Scientist: The target is a type II toxin-antitoxin system HicA family toxin from Faecalicatena contorta: MWYFFDILNSNKLTFDIICDIMCIKGIIMSTIEKRIKKFYRKPIPNDITFDDVETLAYYYGCIIKTGGKHGIKVAHVPSGTVIPIPRHGKNVEEAYIKQLKDLFDSIKEEQP

The starting nanobody, numbered sequentially along its chain, is: QVQLQESGGGLVQAGSSLRLACAATGSNFDEYNFGWYRQAPGKQRGMVAIILLFVGTYYADSVKGRFTISRDNAKNTVYLQMNSLKPEDTATYYCHAYTSRIYSDDDGDGEYWGQGTQVTVSS

In silico complex, binder last:
């Protein structure tokens, strides 16, 4: 995890640090956008990974809890929704992709 | 780890406004989602407003159009602007921070609460 808590007094160096942070956030947003596009492809992809789900949960403000032996839980605090997703290897099964889509779509619809 | 300190509560008359502030200290303010929750005596703690890192804001129906959540990343502070206050808004208001990153099986590692600030609205 990167931390830029040491802002130097130099305006030139501070500007360079701020530009680097903004570029890193831009790269992160590009990755998020690619994973969202993949997640919403039709027909539903068979290669959605748990890493893909973690990226979307991060974007949509959901909490991921790794509990127990064989899965994760995706929790949305404002609605109280919890989607338990069993782990059978690297990919998420289609039934859980559908549940996740319903949740993420509802999150988008609640925005002003 | 982040520590949260609320301020700005008080006793006001109905129809008044207040602005609550939640100062965050520690690491990674920019990586947290934030919310305001409130609890009146004898009631469960309920969501008031949430500001998500990327997607936007949520409000409880009872405060929509009257309350506004915002964040100032330069000051590491989250605000709740409360307009047109009603006696029903009387409660202790708590700041909440959480991250979407995977928790271990241990509780509480990715969410944090403030100590609370009292808001009392007299009729």
């Amino acid at each position: 995890m990167w931390y830029f808590f040491d802002i130097l007094n130099s305006n030139k160096l501070t500007f360079d640090i701020i530009c680097d942070i903004m570029c890193i956030k831009g790269i992160i947003m590009s990755t998020i956008e690619k994973r969202i596009k993949k997640f919403y492809r039709k027909p539903i992809p068979n290669d959605i990974t748990f890493d893909d789900v973690e990226t979307l949960a991060y974007y949509y403000g959901c909490i991921i809890k790794t509990g127990g032996k064989h899965g994760i839980k995706v929790a949305h605090v404002p609605s109280g929704t919890v989607i338990p997703i069993p782990r059978h290897g690297k990919n998420v099964e289609e039934a859980y992709i559908k549940q996740l889509k319903d949740l993420f779509d509802s999150i988008k619809e609640e925005q002003p | 780890q982040v520590q949260l300190q609320e301020s700005g509560g008080g006793l006001v008359q109905a129809g008044s406004s207040l602005r609550l502030a939640c100062a965050a200290t520690g690491s990674n303010f920019d990586e947290y989602n934030f919310g305001w929750y409130r609890q009146a005596p004898g009631k469960q703690r309920g969501m008031v407003a949430i500001i998500l890192l990327f997607v936007g804001t949520y409000y409880a129906d009872s405060v929509k159009g009257r309350f506004t959540i915002s964040r100032d990343n330069a000051k590491n502070t989250v605000y709740l602007q409360m307009n047109s206050l009603k006696p029903e808004d009387t409660a202790t208001y708590y700041c909440h921070a959480y991250t979407s990153r995977i928790y271990s099986d241990d509780d509480g590692d990715g969410e944090y609460w403030g100590q609370g600030t009292q808001v009392t609205v007299s009729s």

Colleague: Every structure and binding effect here is a computed prediction rather than a measurement.

Scientist: Tell me whether N33Q affects how the nanobody binds the target.

Colleague: It seems to: predicted binding weakens. The binder's N33, in CDR1, only grazes target G61, and with glutamine no reliable pose emerges. The longer amide may not fit, though so faint a contact explains little.

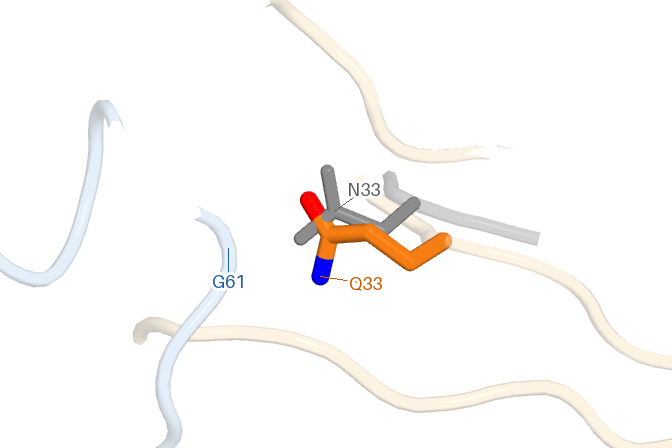
N33Q beside target G61, with the old side chain gray, the new one orange and target residues blue. The close-ups each come from a single predicted structure, whose polar contacts are dashed; a bond that most other predictions lack is treated as absent in the text.

Scientist: Should I expect Y58I/S100R to leave binding intact, or change it?

Colleague: Expect a change, much for the worse. The binder's Y58, in CDR2, rests against target H76, P78, I107 and E110 and hydrogen-bonds to the I107 backbone. Its S100, in CDR3, hydrogen-bonds to the backbone of target A57 and C62. The variant has no clear placement. Arginine could crowd the serine's niche, but either edit may be responsible.

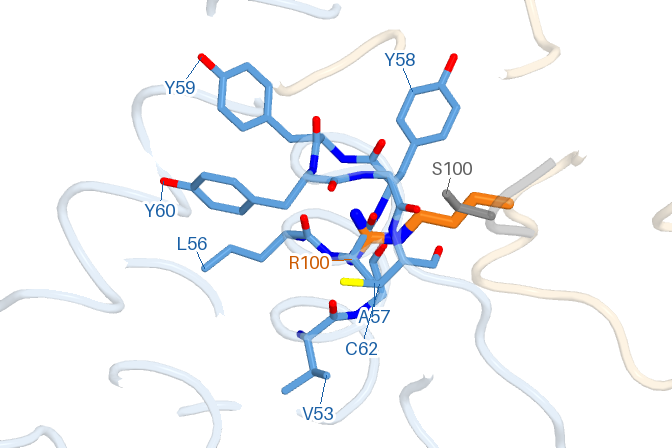
S100R near target A57, Y58 and C62, with the variant laid onto the earlier pose.

Scientist: Is the S27G variant worse at binding than the incumbent?

Colleague: No, it is predicted to be about equivalent, so the incumbent stays. Neither serine nor glycine at this CDR1 position keeps a steady hold on the target. Elsewhere, binder Y58 stops packing against target I107, at no apparent cost.

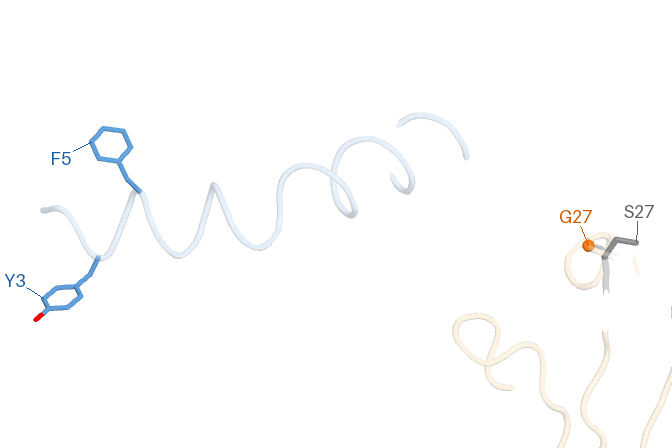
S27G, shown with target Y3 and F5.

Scientist: Tell me whether N33D/Y98Q affects binding.

Colleague: It seems to: modelled binding weakens sharply. The binder's Y98, in CDR3, hydrogen-bonds to the backbone of target G61 and leans on I63. Glutamine lacks that ring and reach, while aspartate at 33 brings a charge near G61. No pose is convincing, and the two effects can't be separated.

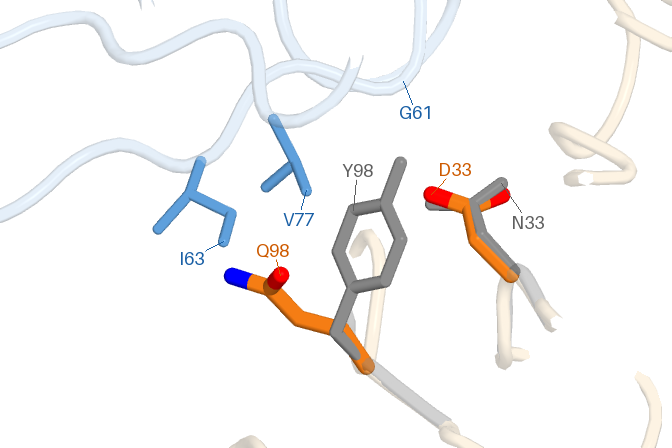
N33D/Y98Q near target G61, I63 and V77, with the variant laid onto the earlier pose.

Scientist: Should I expect Y58H to leave binding intact?

Colleague: No, expect a change for the worse. Histidine's smaller ring may neither cover target H76 and P78 as tyrosine does nor reach the I107 backbone. That is an inference, since the variant's placement is uncertain.

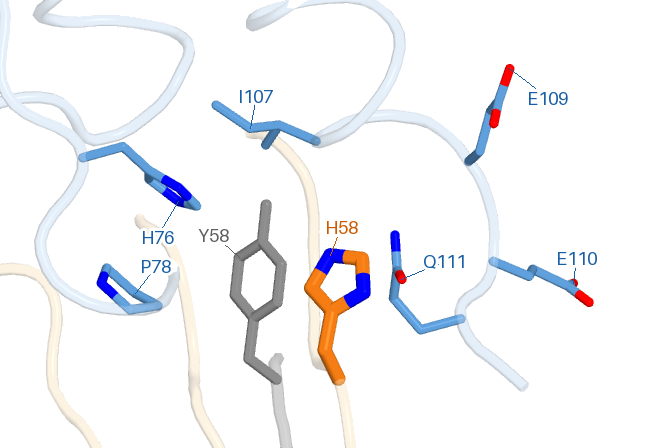
Y58H with target H76, P78, I107 and E110.

Scientist: Is S27D/Y98D worse than the incumbent?

Colleague: Yes, it is predicted to be far worse, with no dependable pose. Binder position 27 has no steady contact to lose, so I suspect 98, where a short, charged side chain replaces the ring lying against hydrophobic target I63. This pair alone can't establish that.

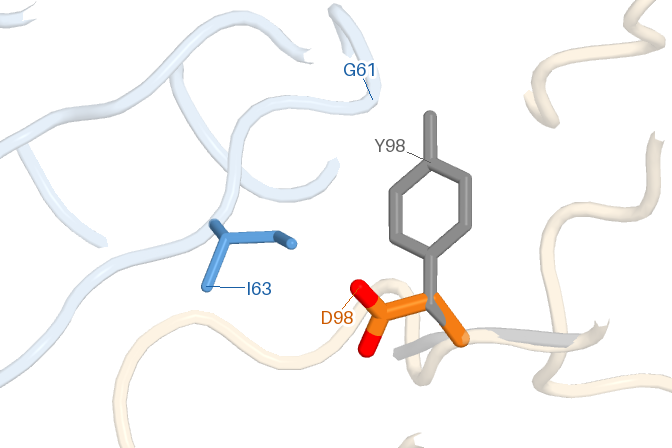
Y98D near target G61 and I63, with the variant laid onto the earlier pose.

Scientist: Does L53V affect binding?

Colleague: It seems to: predicted binding weakens. The binder's L53, in CDR2, lies against target Y58. Valine is also hydrophobic, but it is shorter and may fall short of that ring. The prediction doesn't settle on where it sits.

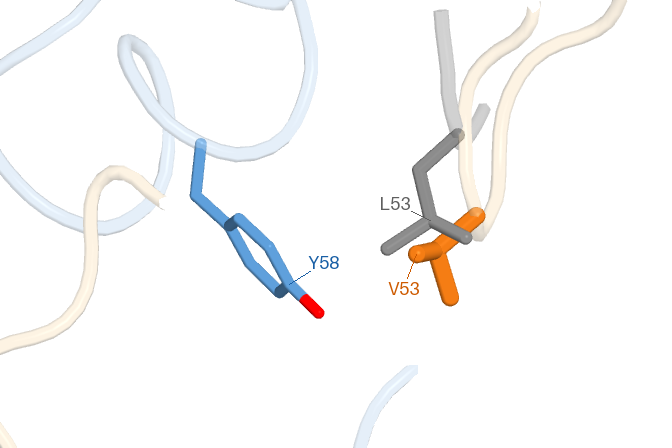
L53V beside target Y58.

Scientist: Should I expect S100I to leave binding intact, or change it?

Colleague: Expect a large change for the worse, and no trustworthy pose. The binder's serine tucks against target Y58 and bonds to the backbone of A57 and C62. Isoleucine adds bulk and removes the hydroxyl. Together with the arginine round, this suggests a site suited to something small and polar.

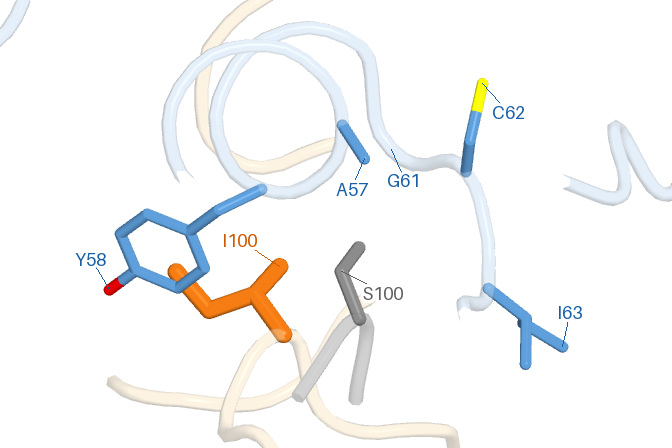
S100I among target A57, Y58, G61, C62 and I63, with the variant laid onto the earlier pose.

Scientist: Is L52F/Y58N worse than the incumbent?

Colleague: No, it is predicted to be about equal, and the incumbent stays. In CDR2, leucine 52 sits on target G61, whereas phenylalanine only brushes Y60, G61, H76 and Q111. Asparagine 58 gives up most of tyrosine's contacts but lies against target E110 and hydrogen-bonds to it. Binder V55 also loses its packing on target Q111. So position 58 can do without a ring, at least alongside F52, perhaps because the new bond compensates.

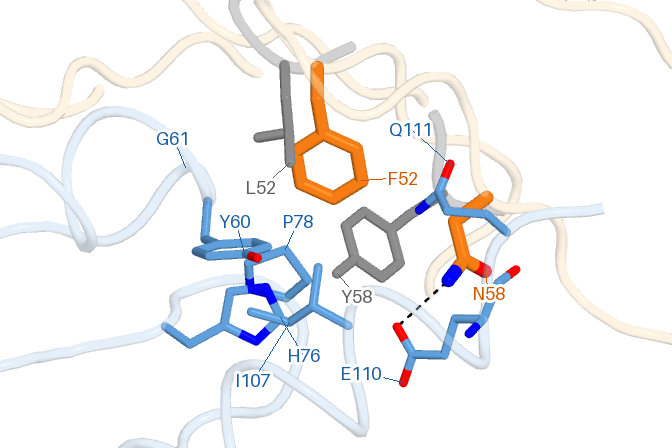
L52F/Y58N with target Y60, G61, H76, P78, E110 and Q111.

Scientist: Tell me whether Y98F affects binding.

Colleague: It seems to: predicted binding falls steeply, and no clear pose remains. Phenylalanine keeps the ring that meets target I63 and lacks only the hydroxyl. That points to the hydrogen bond with the target's G61 backbone as an anchor, which glutamine and aspartate are probably too short to supply.

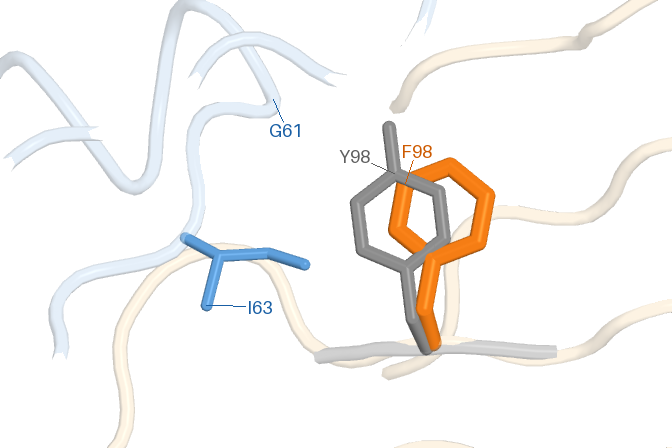
Y98F near target G61 and I63, with the variant laid onto the earlier pose.

Scientist: Should I expect L52V to leave binding intact?

Colleague: No, expect it to weaken. Target G61 has no side chain, so the binder's leucine must reach the backbone itself. Valine may be too short, though its pose is too uncertain to tell. That would fit the larger phenylalanine being tolerated alongside N58.

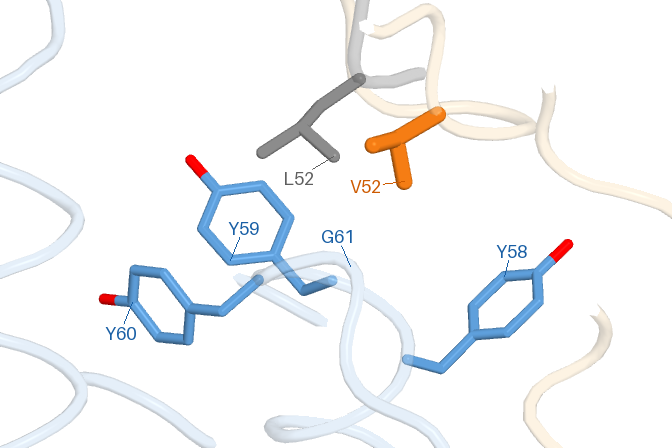
L52V with target Y58, Y59, Y60 and G61.

Scientist: Is E31D/T99V worse than the incumbent?

Colleague: Yes, it is predicted to be worse, with no reliable placement. The binder's E31, in CDR1, has no lasting contact, and T99, in CDR3, only skims target I63. The contacts don't explain this loss.

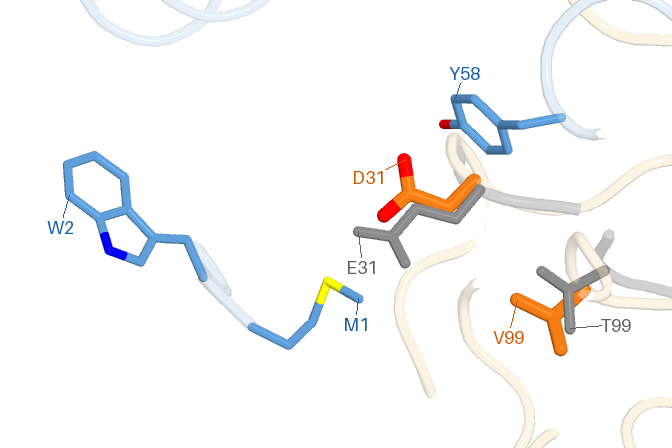
E31D/T99V with target M1, W2 and Y58, the variant laid onto the earlier pose.

Scientist: Does F54L affect binding?

Colleague: It seems to: modelled binding weakens. The binder's F54, in CDR2, nestles among target M29, I32, Y58 and Y59, a hydrophobic patch on the helices. The leucine variant gives no firm pose. A broad, flat ring probably fills that patch and meets its tyrosines better.

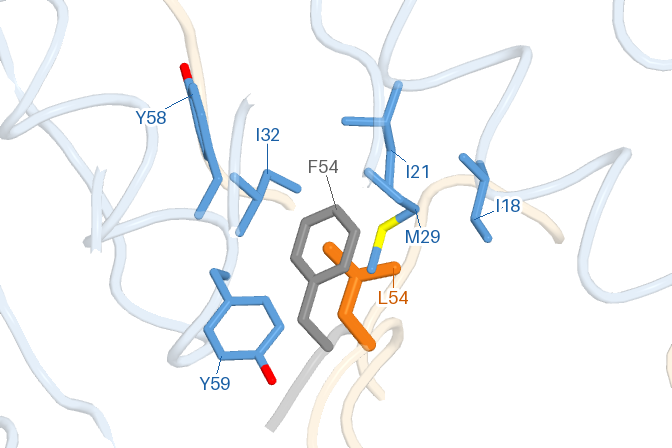
F54L with target M29, I32, Y58 and Y59.

Scientist: Should I expect F54I/G56I to leave binding intact, or change it?

Colleague: Expect a change, much for the worse, with the placement unresolved. The binder's ring at 54 goes again, and so does G56, whose backbone hydrogen-bonds to target Q111. Glycine allows backbone shapes that isoleucine resists, so CDR2 may be distorted, but neither edit is isolated.

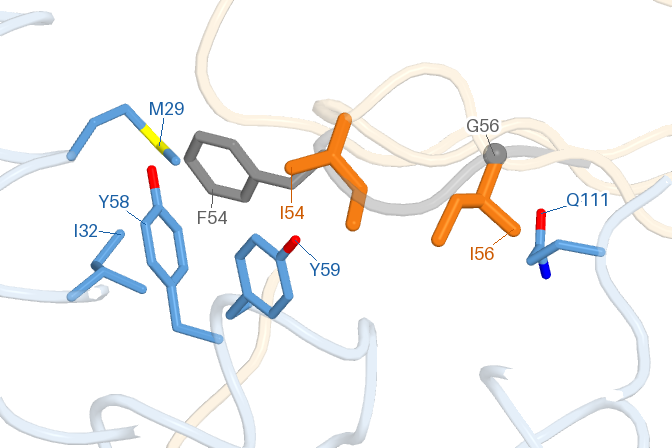
F54I/G56I near target M29, I32, Y58, Y59 and Q111, with the variant laid onto the earlier pose.

Scientist: Is D105R/G108D worse than the incumbent?

Colleague: No, it is predicted to be better, and it becomes the incumbent. Both edits lie in CDR3. The binder's D105 grazes target T66, G67 and G68, yet neither new residue makes a steady contact. Instead the pose shifts: binder E111 forms a salt bridge with target K65, binder I50 meets target V77, and binder S100 packs against target A57. Meanwhile binder Y58 stops packing against target I107 and E110. The gain looks indirect, perhaps through a reshaped loop, and can't be credited to either edit alone.

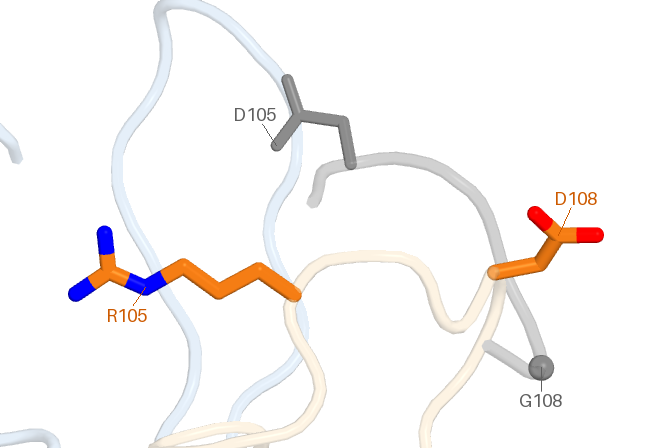
D105R/G108D, with the old binder laid onto the new pose and no target residue close enough to draw.

Scientist: Tell me whether R101L, added to that new incumbent, affects binding.

Colleague: It seems to: predicted binding weakens greatly, leaving no credible pose. The binder's R101, in CDR3, has only a glancing contact with target E54. Losing a positive charge near that acid may matter, but the contact hardly accounts for so large a drop.

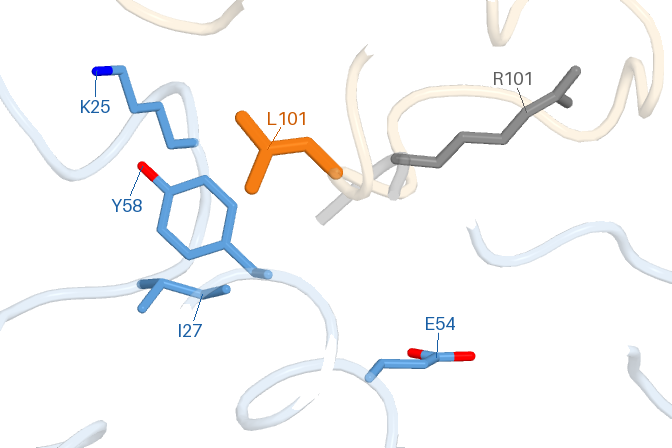
R101L with target K25, I27, E54 and Y58.

Scientist: Should I expect Y58I/Y103W to leave binding intact?

Colleague: No, expect it to be far weaker. In the shifted pose, binder Y58 rests on target H76 and P78 and hydrogen-bonds to Q111, while binder Y103, in CDR3, lies against target Y58. Isoleucine's side chain can't hydrogen-bond, and tryptophan may be too bulky. With both changed and no firm pose, the cause stays open.

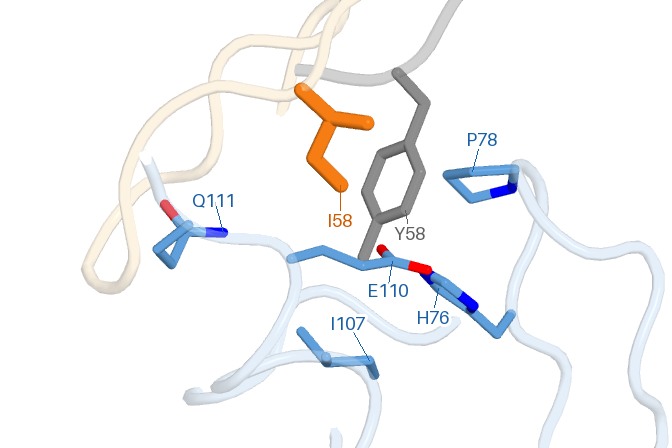
Y58I with target H76, P78, I107, E110 and Q111.

Scientist: Is V55M worse than the incumbent?

Colleague: No, it is predicted to be far better, and it takes over as incumbent. The binder's valine, in CDR2, sits against target Y59 and Y60, with a backbone hydrogen bond to Q111. Methionine keeps both tyrosine contacts and trades that bond for packing against Q111. Its longer, flexible side chain probably fits this surface more fully. Binder I102 stops packing against target E54, but the design gains overall.

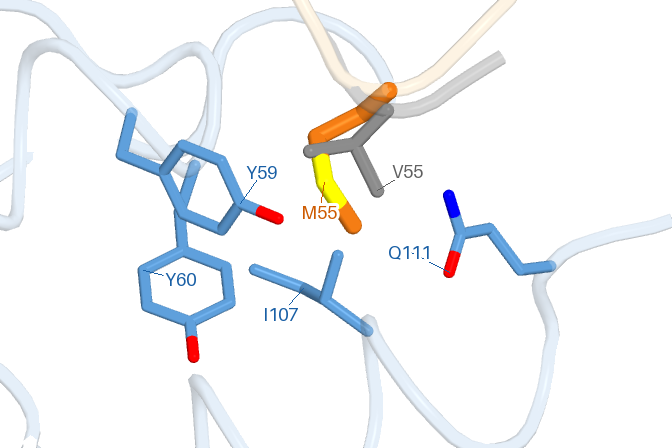
V55M with target Y59, Y60, I107 and Q111.

Scientist: Does Y98D/I102S affect binding?

Colleague: It seems to: predicted binding drops heavily, and no pose holds up. The binder's Y98 now lies against target G61, C62, I63 and V77 and still bonds to the G61 backbone, whereas I102, in CDR3, merely brushes target E54. Losing the tyrosine is the likelier cause, given Y98F, though the serine may contribute.

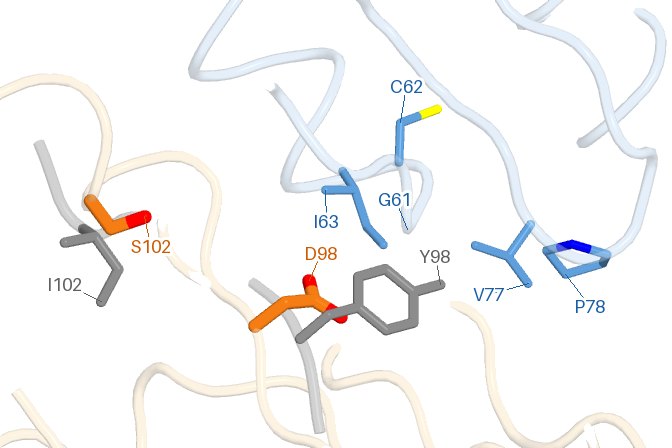
Y98D/I102S with target G61, C62, I63, V77 and P78.

Scientist: Which design comes out best overall?

Colleague: The one carrying V55M/D105R/G108D. It is predicted to bind far better than the start, with moderate confidence in its interface. Its sequence is: QVQLQESGGGLVQAGSSLRLACAATGSNFDEYNFGWYRQAPGKQRGMVAIILLFMGTYYADSVKGRFTISRDNAKNTVYLQMNSLKPEDTATYYCHAYTSRIYSRDDDDGEYWGQGTQVTVSS

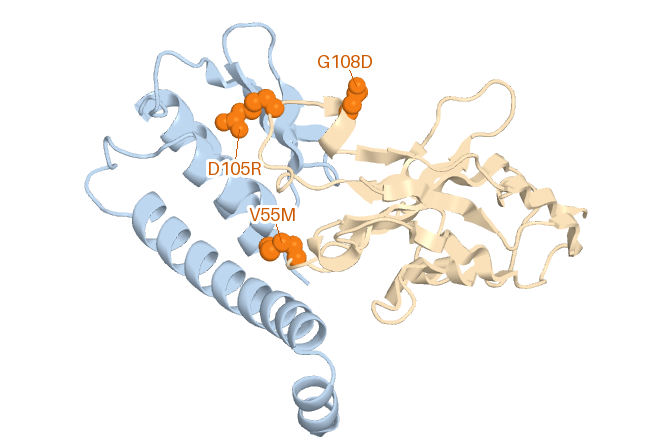
The final complex, with the target pale blue, the binder pale orange and side chains that differ from the start as orange spheres.

Scientist: So what does this target want from a binder?

Colleague: The predictions favor a hydrophobic CDR2 against its helices. That means an aromatic ring at binder 54 for target M29, I32, Y58 and Y59, a long, flexible methionine at 55 for target Y59, Y60 and Q111, and leucine over valine at 52 and 53. Binder I50 and Y58 cover target P78, though asparagine can serve at 58 when paired with F52.

In CDR3, they favor tyrosine at 98, hydroxyl included, for the target's G61 backbone. They also favor a small, polar serine at 100, which in the final pose bonds to the backbone of target E54 and Y58, and arginine at 101, now against target Y58. R105 and D108 are favored as a pair, in a pose where binder E111 forms a salt bridge with target K65.

They argue against shortening CDR2's hydrophobic side chains, adding bulk at 100 or replacing Y98, and against assuming that lightly touching binder residues such as N33 and R101 are free to change.